Antibody design review: UPF0250 protein A9R00_04370

An aspartate in a loop near the end of the chain marks this site on UPF0250 protein A9R00_04370, from Oceanospirillales. The starting antibody Fv meets it with both a salt bridge and hydrogen bonds to its backbone. All structures and binding outcomes here are computed predictions, and none comes from an experiment.

Target: MPIKSTLPKGALSGNKTPKDAPKIEFPCANYPVKVVGQCIAGYDTIVIEVMRRYDPSLDISKVHAKDSAKGTFRSITLYINATGKDQLEKLHAELTSLDCVKMVM

Starting Fv: VH: QVQLVQSGAEVKKPGASVKVSCKASGYTFTSYSINWMRQAPGQGLEWMGWIEPLIGRPKYADKFQGRVTFTLDTSISTAYMELSRLRSDDTAVYYCARIQYLNPYYLAYWGQGTLVTVSS VL: DVVMTQSPLSLPVTLGQPASISCRSSQSLVNFNGNTYLHWYLQKPGQSPQLLIYKNSNRASGVPDRFSGSGSGTDFTLKISRVEAEDVGVYYCMQSLRDPLTFGQGTKLEIK

In silico complex, binder last:
């Protein structure tokens, strides 16, 4: 079943014609995945552990994290080696299934 | 079996610093954040902050910002908490604790505690 | 900060009788996915705190079924159906929805 995800339109390619959205060619190094969720202890660890299952080469030194102004939400951005549409779909599905995750972009 | 073993009791004078260690075993150290709490004698528990071992990024409770530092030595699976400019009201038992796997919302495993006494 | 208020602060109980501890938070502990971030700990004399109940109503591994948690939103209850001598200690509720993590004041359970 295709996952309804926050990936850019065209990233999972059901559309072969150009419409101002770039198609992703695989492999795609340094593919950004932004995960927004609960600003709690261990948030980064959970997100990173899921990400590592889909990219064992994940470089955590490139992590970017930001708390919302009120401290309610935390976003973490990591850059993965994107190897295929199936990888991205499964990664987004697993991330969005986490109790602490609100959105994956 | 998950274990967190802390360093022994310390006696310090006001103005000094203390560094408490928390050695982890029985799990993959880099996969779980470490939280630090303290408990003044006869009082309740107070959260001080946490550190992510994998990325090495700490978060400090506002009350302790500027006085507390969390560090790691991943080669020996050990977390450290250093509190500077000690005052008598910093006398407490200091605890490290680890979150549960994939459920970061509660502190499942606690160290035995380290008594730090601050007196002139 | 989320303020956690426990009652009673001192709870003398006769062995074999039920006990009930209340915890109230200054704001809802339910997140955007419907999960409740309220937990209960027991600190036995001379020991570190140990987890009893996580996410309102789930018993931690090895916790006897005489312990149960319940509540909604901001009002929570820990119940012990039949108090045993090993239950002596200080009970804390804790919220983990918002930093800083905050604990209730503690409820000291004693055998009278």
């Amino acid at each position: 079943m295709p996952i309804k995800s926050t990936l850019p339109k065209g990233a999972l390619s059901g559309n072969k014609t150009p419409k101002d959205a770039p198609k992703i060619e695989f492999p795609c190094a340094n593919y950004p995945v932004k995960v927004v969720g609960q600003c709690i202890a261990g948030y980064d660890t959970i997100v990173i552990e899921v990400m590592r299952r889909y990219d064992p080469s994940l470089d955590i030194s490139k992590v970017h994290a930001k708390d919302s102004a009120k401290g309610t939400f935390r976003s973490i951005t990591l850059y993965i080696n994107a190897t295929g549409k199936d990888q991205l779909e499964k990664l987004h599905a697993e991330l969005t299934s986490l109790d602490c995750v609100k959105m994956v972009m | 079996q998950v274990q967190l073993v802390q360093s022994g009791a310390e006696v310090k004078k006001p103005g000094a610093s203390v560094k408490v260690s928390c050695k982890a075993s029985g799990y993959t150290f880099t996969s779980y954040s470490i939280n630090w709490m303290r408990q003044a004698p006869g009082q309740g528990l107070e959260w001080m902050g946490w550190i992510e071992p994998l990325i090495g990024r700490p978060k400090y409770a506002d009350k302790f910002q500027g006085r507390v530092t969390f560090t790691l030595d991943t080669s020996i699976s050990t977390a450290y908490m250093e509190l500077s400019r000690l005052r008598s009201d910093d006398t407490a038992v200091y605890y490290c604790a680890r979150i549960q796997y994939l459920n970061p919302y509660y502190l499942a495993y606690w160290g035995q505690g380290t008594l730090v006494t601050v007196s002139s | 900060d989320v303020v956690m208020t426990q009652s009673p602060l001192s709870l003398p109980v006769t062995l074999g009788q039920p006990a009930s501890i209340s915890c109230r938070s200054s704001q809802s502990l339910v997140n955007f996915n419907g999960n409740t971030y309220l937990h209960w700990y027991l600190q036995k004399p001379g020991q570190s705190p140990q987890l009893l109940i996580y996410k309102n109503s789930n018993r931690a591994s090895g916790v006897p079924d005489r312990f149960s948690g319940s509540g909604s939103g901001t009002d929570f209850t820990l119940k012990i159906s039949r108090v045993e001598a090993e239950d002596v200690g200080v009970y804390y509720c804790m919220q983990s929805l918002r930093d800083p993590l905050t604990f209730g004041q503690g409820t000291k359970l004693e055998i009278k």

Binder residues carry H: for the heavy chain or L: for the light chain, and target residues have no prefix. Numbering runs sequentially along each chain, not by an antibody scheme. Each variant is built on and compared with the reference, the best design so far, which begins as the starting Fv.

The first variant combines H:W50Y and H:P104V. H:W50, in CDR-H2, rests against A41, while H:P104, in CDR-H3, has no consistent contact. Scoring the pair suggests poorer binding. The variant cannot be placed reliably on the target. A smaller ring may cover A41 less well, though losing the proline could also matter.

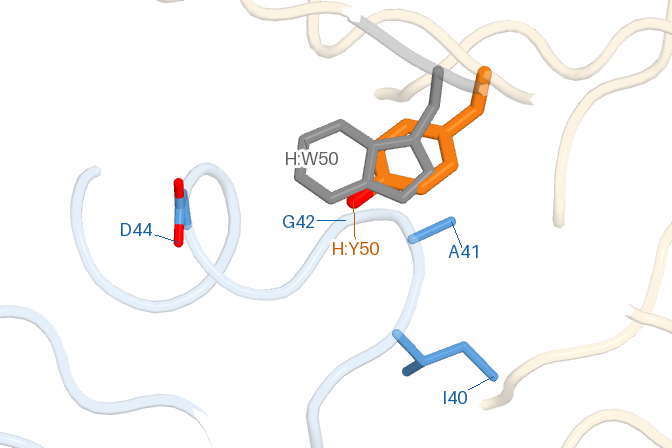
H:W50Y near I40, A41, G42 and D44, with the old side chain in gray, the new one in orange and target residues in blue. These views use one predicted model apiece and draw its polar contacts as dashes; the discussion ignores those that don't recur across predictions.

Next come H:K59S and L:F32S. H:K59 has no steady partner, whereas L:F32, in CDR-L1, lies against G37, Q38, F73, C100, V101 and K102. When both are introduced, the predicted complex is far weaker. No dependable structure emerges, and the likeliest cause is that serine cannot fill the space of the phenyl ring.

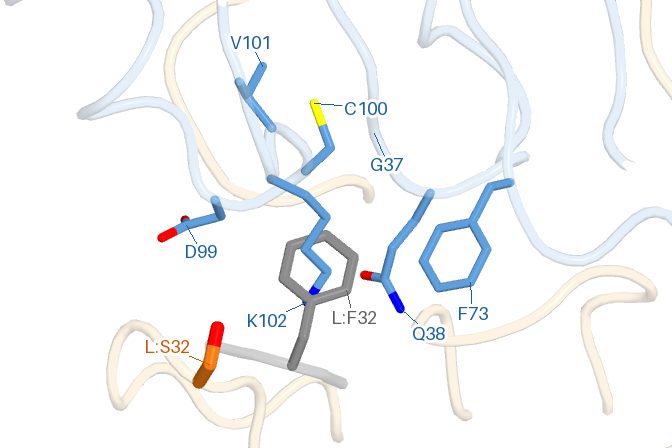
L:F32S among G37, Q38, F73 and D99 to K102.

H:E52N, H:P104F and L:F32N are made together. H:E52 hydrogen-bonds to T45 but sits near the like-charged D44, H:P104 makes no lasting contact, and L:F32 covers the patch around F73. Set against the reference, this variant is predicted to be a far weaker binder. Its placement is uncertain. A small polar residue at L:32 is again a suspect, but the replacements cannot be separated.

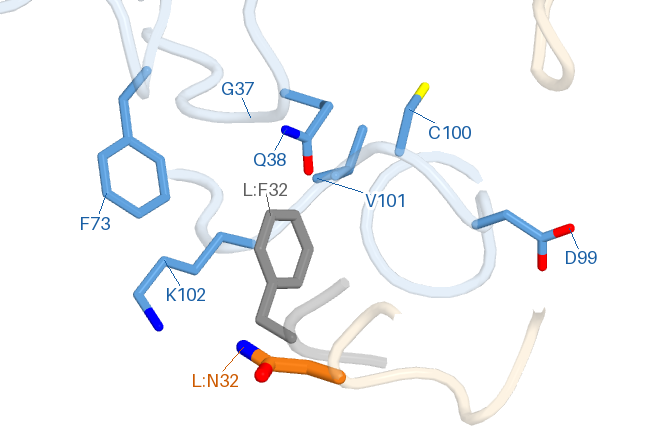
L:F32N, laid onto the reference pose, near Q38, F73 and K102.

H:Y105L and L:N33D replace a CDR-H3 ring lying on I40 and C100 and a CDR-L1 amide bonded to the backbone of D99 and V101. This binder is expected to be much looser than the reference. It has no reliable pose. Aspartate cannot donate the amide's hydrogen bonds and may be repelled by D99, and the missing ring may add to the loss.

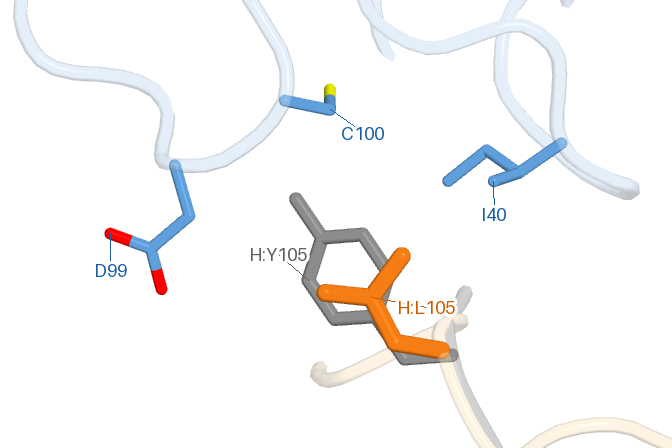
H:Y105L beside I40, D99 and C100.

L:F32L and L:N33H change the ring on the F73 patch and the neighboring amide that holds the D99 and V101 backbone. Under these replacements, the modelled interface becomes neither stronger nor weaker. Leucine contacts Q38 and K102 and forms a backbone hydrogen bond with Q38. Histidine leans on D99 and keeps the V101 bond, while H:E52 loses its bond to the T45 backbone. A hydrophobic side chain beside a hydrogen-bond donor seems sufficient, but the reference stays unchanged.

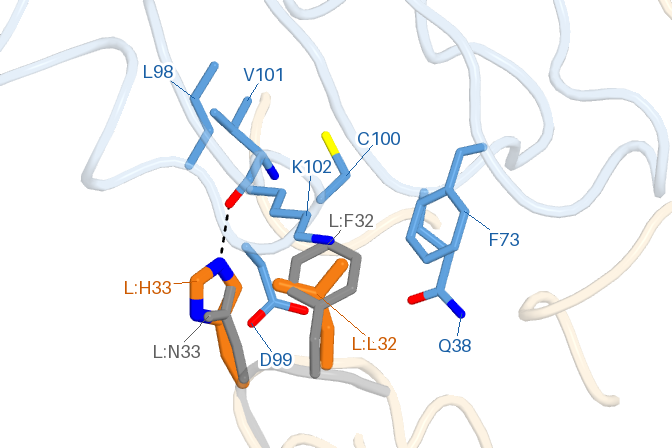
L:F32L and L:N33H with Q38, F73, D99, V101 and K102.

In CDR-H3, H:Y101W and H:L102I alter residues that only graze R53 and I46, respectively. The pair leaves predicted affinity about as it is, and is not kept. Tryptophan now brushes I46 and isoleucine brushes D99, while the bonds from H:E52 to the T45 backbone and from L:N33 to the V101 backbone disappear. Both positions appear peripheral in this pose.

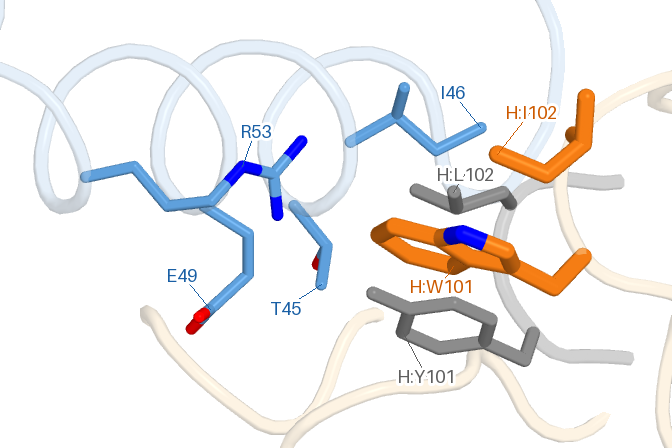
H:Y101W and H:L102I near T45, I46, E49 and R53.

Another variant joins H:Y32L, H:I55L and L:N33Q. H:Y32 has no regular contact, H:I55 touches D44 and I60, and L:N33 bonds to the D99 and V101 backbone. Scoring suggests essentially unchanged binding, so the reference stands. H:L32 skims T45 and I46, H:L55 additionally reaches I48 and V63, and glutamine retains only the V101 bond. Small gains and losses may cancel.

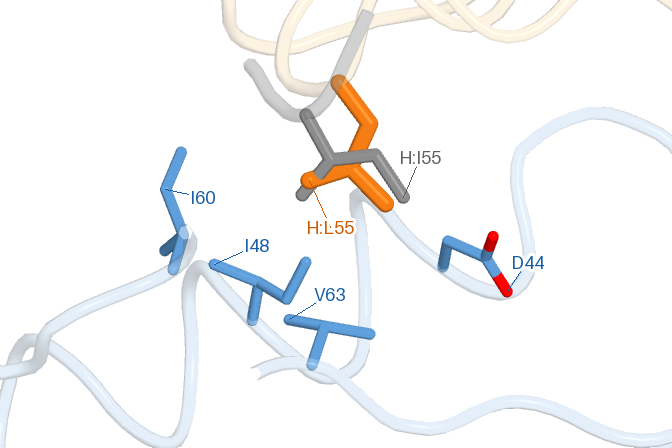
H:I55L among D44, I48, I60 and V63.

H:I55L returns with H:Y32R, again changing the isoleucine on D44 and I60 and the unengaged CDR-H1 tyrosine. With these introduced, the computed complex is weaker. No trustworthy pose results. Because H:I55L is tolerated in the previous combination, suspicion falls on the long, charged arginine.

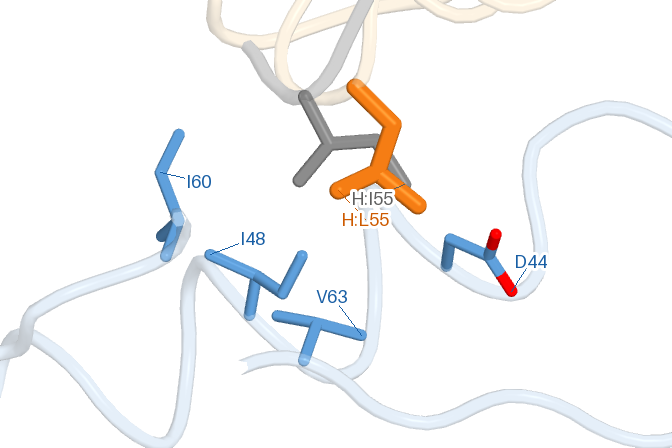
H:I55L with D44, I48, I60 and V63 around it.

H:S33T and L:N33E replace a serine lightly touching A41, G42 and T45 and the amide on the D99 and V101 backbone. Against the reference, the variant is modelled as a far weaker binder. Its contacts cannot be read with confidence. Both acidic replacements at L:33 accompany large losses while histidine and glutamine do not, which suggests repulsion from D99, although threonine may contribute.

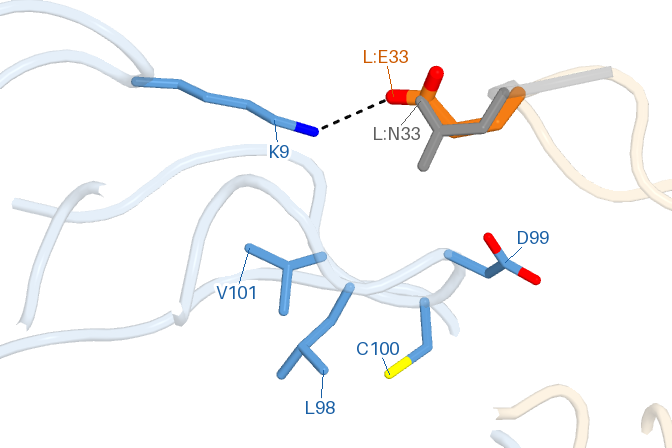
L:N33E near K9 and L98 to V101.

H:Y105F and L:Y37L exchange two tyrosines, the first lying on I40 and C100 and the second just reaching I40, D99 and C100. This binder is predicted to be tighter and becomes the reference. H:F105 sits against Q38, D99 and C100, and L:L37 grazes Q38. H:P104 now settles onto I40 and C100, and H:E52 gains a bond to the G42 backbone. Removing the hydroxyls and some bulk may let CDR-H3 seat closer on this largely nonpolar surface, though neither replacement is tested alone.

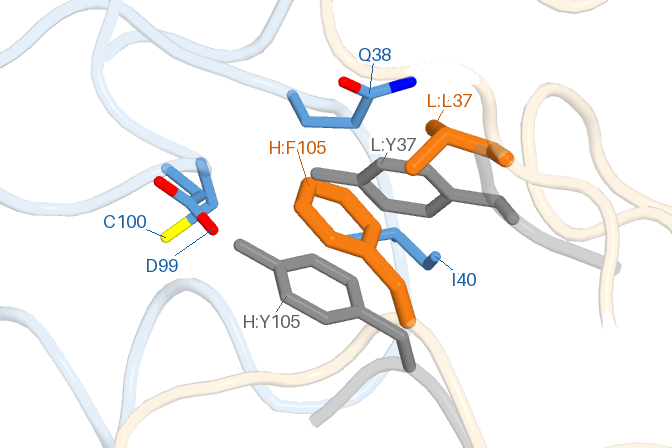
H:Y105F and L:Y37L with Q38, I40, D99 and C100.

On that reference, H:I55Y and H:N103L change an isoleucine resting on D44 and an asparagine at the edge of I46 and D99. Under the pair, the interface is expected to become far weaker. The structure is unresolved. Tyrosine may be too bulky beside D44, or leucine may suit the charged D99 poorly.

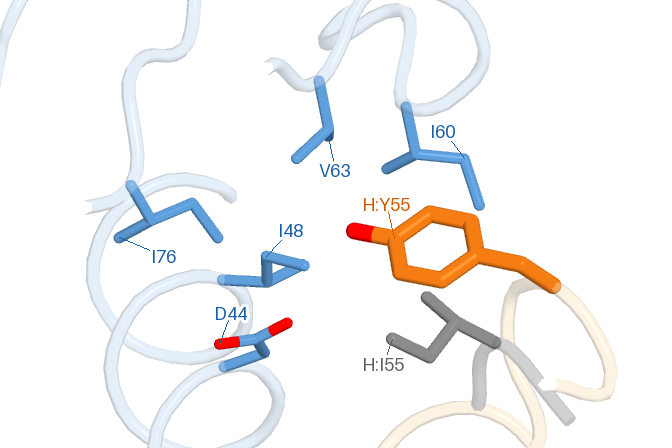
H:I55Y near D44, I48, I60, V63 and I76.

H:P104I, H:F105R and L:L97F follow. The proline nestles against I40, G42, I46 and C100, the phenylalanine meets Q38, D99 and C100, and L:L97, in CDR-L3, makes a backbone hydrogen bond with Q38. The set sharply weakens predicted affinity. No convincing pose remains. Losing the rigid proline and putting a charge where a ring was packed are both plausible causes, and the larger residue at L:97 is not excluded.

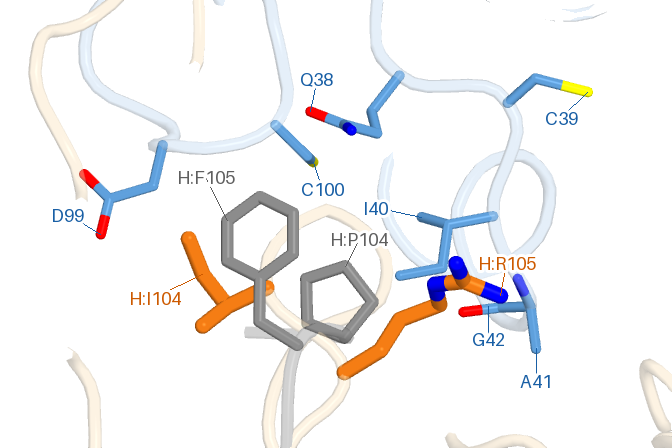
H:P104I and H:F105R, laid onto the reference pose, near Q38, I40, G42, D99 and C100.

H:S33F, L:F32Y and L:L37Q alter the serine against A41, the ring on the F73 patch and the leucine skimming Q38. Scoring them suggests much poorer binding. With no reliable structure, crowding is only an inference: phenylalanine may not fit beside A41, and the tyrosine hydroxyl may find no room in the patch.

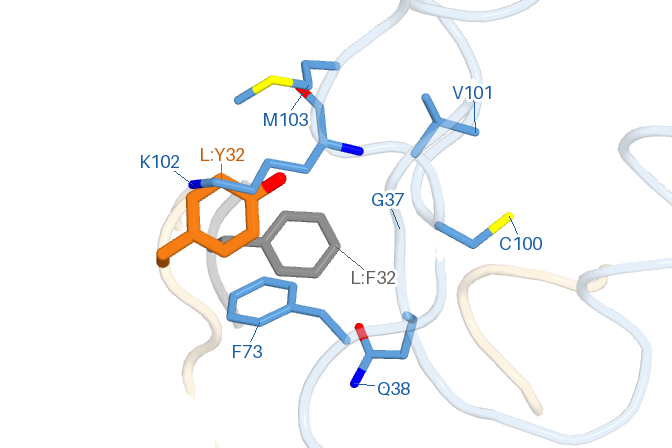
L:F32Y, laid onto the reference pose, among G37, Q38, F73 and C100 to M103.

H:I99V and H:N103S shorten two CDR-H3 residues with faint contacts, the first to A41, G42 and I46 and the second to I46 and D99. Once they are introduced, the modelled complex is far weaker. It lacks a dependable pose, and such slight original contacts do not explain so large a loss.

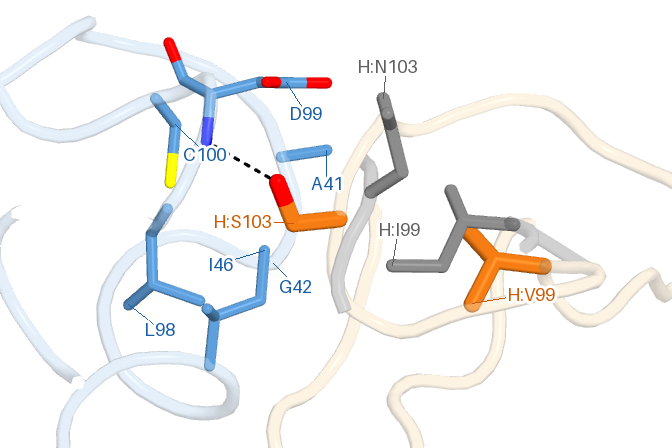
H:N103S and H:I99V near A41, G42, I46 and D99.

H:S33A and L:D99E replace the CDR-H1 serine against A41 and a CDR-L3 aspartate with no stable contact. Set against the reference, the variant is a stronger predicted binder, and both replacements carry forward. Alanine stays on A41, and the longer glutamate just reaches C39, I40 and A41. A small nonpolar group may match A41 better, or the added reach may help.

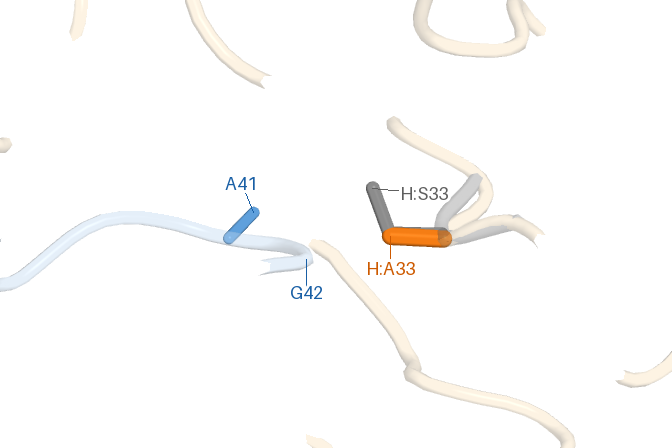
H:S33A beside A41 and G42.

H:W50L and H:Y101F change the tryptophan on A41 and the tyrosine that brushes R53. This binder is expected to be much looser than the reference. It cannot be positioned with confidence. Both variants that shrink H:W50 fare worse, hinting that the broad indole matters, although neither isolates it.

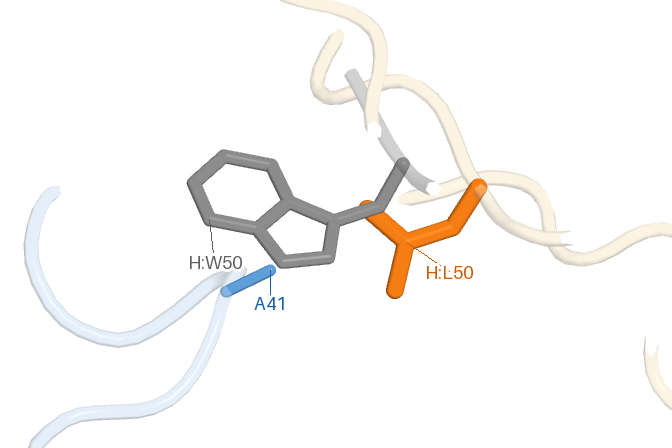
H:W50L beside A41.

H:P58L, H:N103S and L:L97I come together. H:P58 has no steady contact, H:N103 lightly meets I46 and D99, and L:L97 has its backbone bond with Q38. Under these replacements, the predicted interface becomes stronger, and the variant is the new reference. H:S103 hydrogen-bonds to D99, L:I97 keeps the Q38 bond, and H:L58 remains unengaged. Elsewhere, H:S31 gains a bond to E49 and L:K55 presses against D99. The serine bond may help, but H:N103S also appears in the large loss with H:I99V, so either the valine is responsible there or the serine depends on its surroundings.

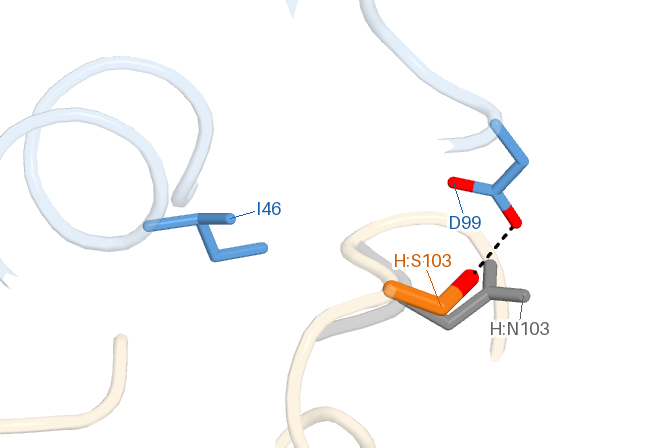
H:N103S with I46 and D99.

H:E52N and H:I99K replace the glutamate bonded to T45 and to the G42 and T45 backbone, and the isoleucine grazing G42 and I46. The pair greatly weakens computed affinity. Asparagine keeps a bond to T45 but loses the backbone bonds, while lysine lies on A41 and bonds to its backbone. H:S31 no longer packs against E49, H:L102 leaves L98, and H:S103 loses its D99 bond. The shorter amide probably cannot span the same distance, and lysine may displace CDR-H3.

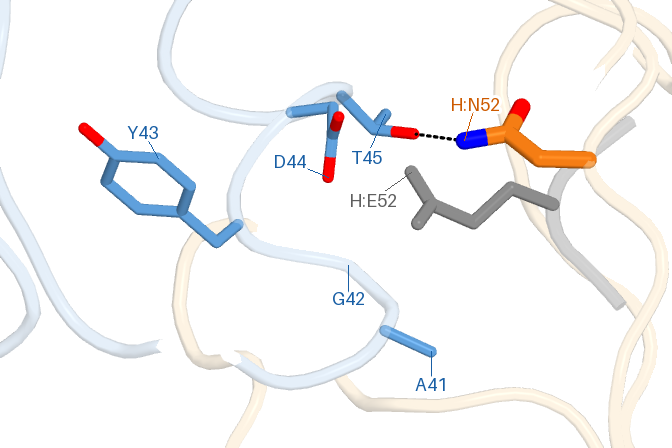
H:E52N beside the stretch from A41 to T45.

The best design overall carries H:S33A, H:P58L, H:N103S, H:Y105F, L:Y37L, L:L97I and L:D99E. It is predicted to bind far better than the starting Fv, and its interface is modelled with confidence.

Final Fv: VH: QVQLVQSGAEVKKPGASVKVSCKASGYTFTSYAINWMRQAPGQGLEWMGWIEPLIGRLKYADKFQGRVTFTLDTSISTAYMELSRLRSDDTAVYYCARIQYLSPFYLAYWGQGTLVTVSS VL: DVVMTQSPLSLPVTLGQPASISCRSSQSLVNFNGNTLLHWYLQKPGQSPQLLIYKNSNRASGVPDRFSGSGSGTDFTLKISRVEAEDVGVYYCMQSIREPLTFGQGTKLEIK

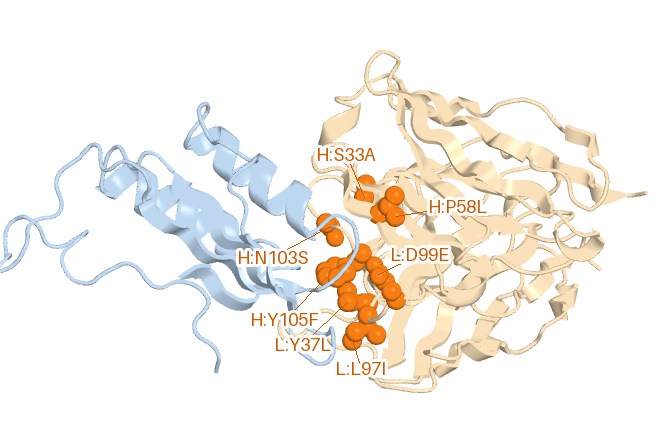
The whole final complex, with the target in pale blue, the binder in pale orange and side chains that differ from the start as orange spheres.

The predictions favor a binder that combines nonpolar packing around I40 and C100 with polar partners for D99. H:P104 and H:F105 supply that packing, accompanied by the smaller leucine at L:37. The patch formed by G37, Q38, F73 and C100 to K102 suits a hydrophobic side chain at L:32, with phenylalanine retained and leucine tolerated. Around D99, the favored arrangement is a salt bridge from L:K55, a hydrogen bond from H:S103, and a neutral donor at L:33 for the nearby backbone.

Along the stretch from I40 to E49, the models favor the broad H:W50 and a small residue at H:33 against A41, with L:E99 reaching I40 and the A41 backbone. H:E52 holds G42 and T45, aliphatic residues at H:54 and H:55 cover the surface around D44, I48 and I60, H:R57 pairs with D44, and H:S31 bonds to E49.

The predictions argue against acids at L:33, polar groups at L:32, larger residues at H:33, smaller ones at H:50, tyrosine at H:55 and loss of the ring at H:105. They also favor leaving H:E52, H:I99 and H:P104 in place. Every variant changes more than one position, so each of these preferences is inferred from combinations.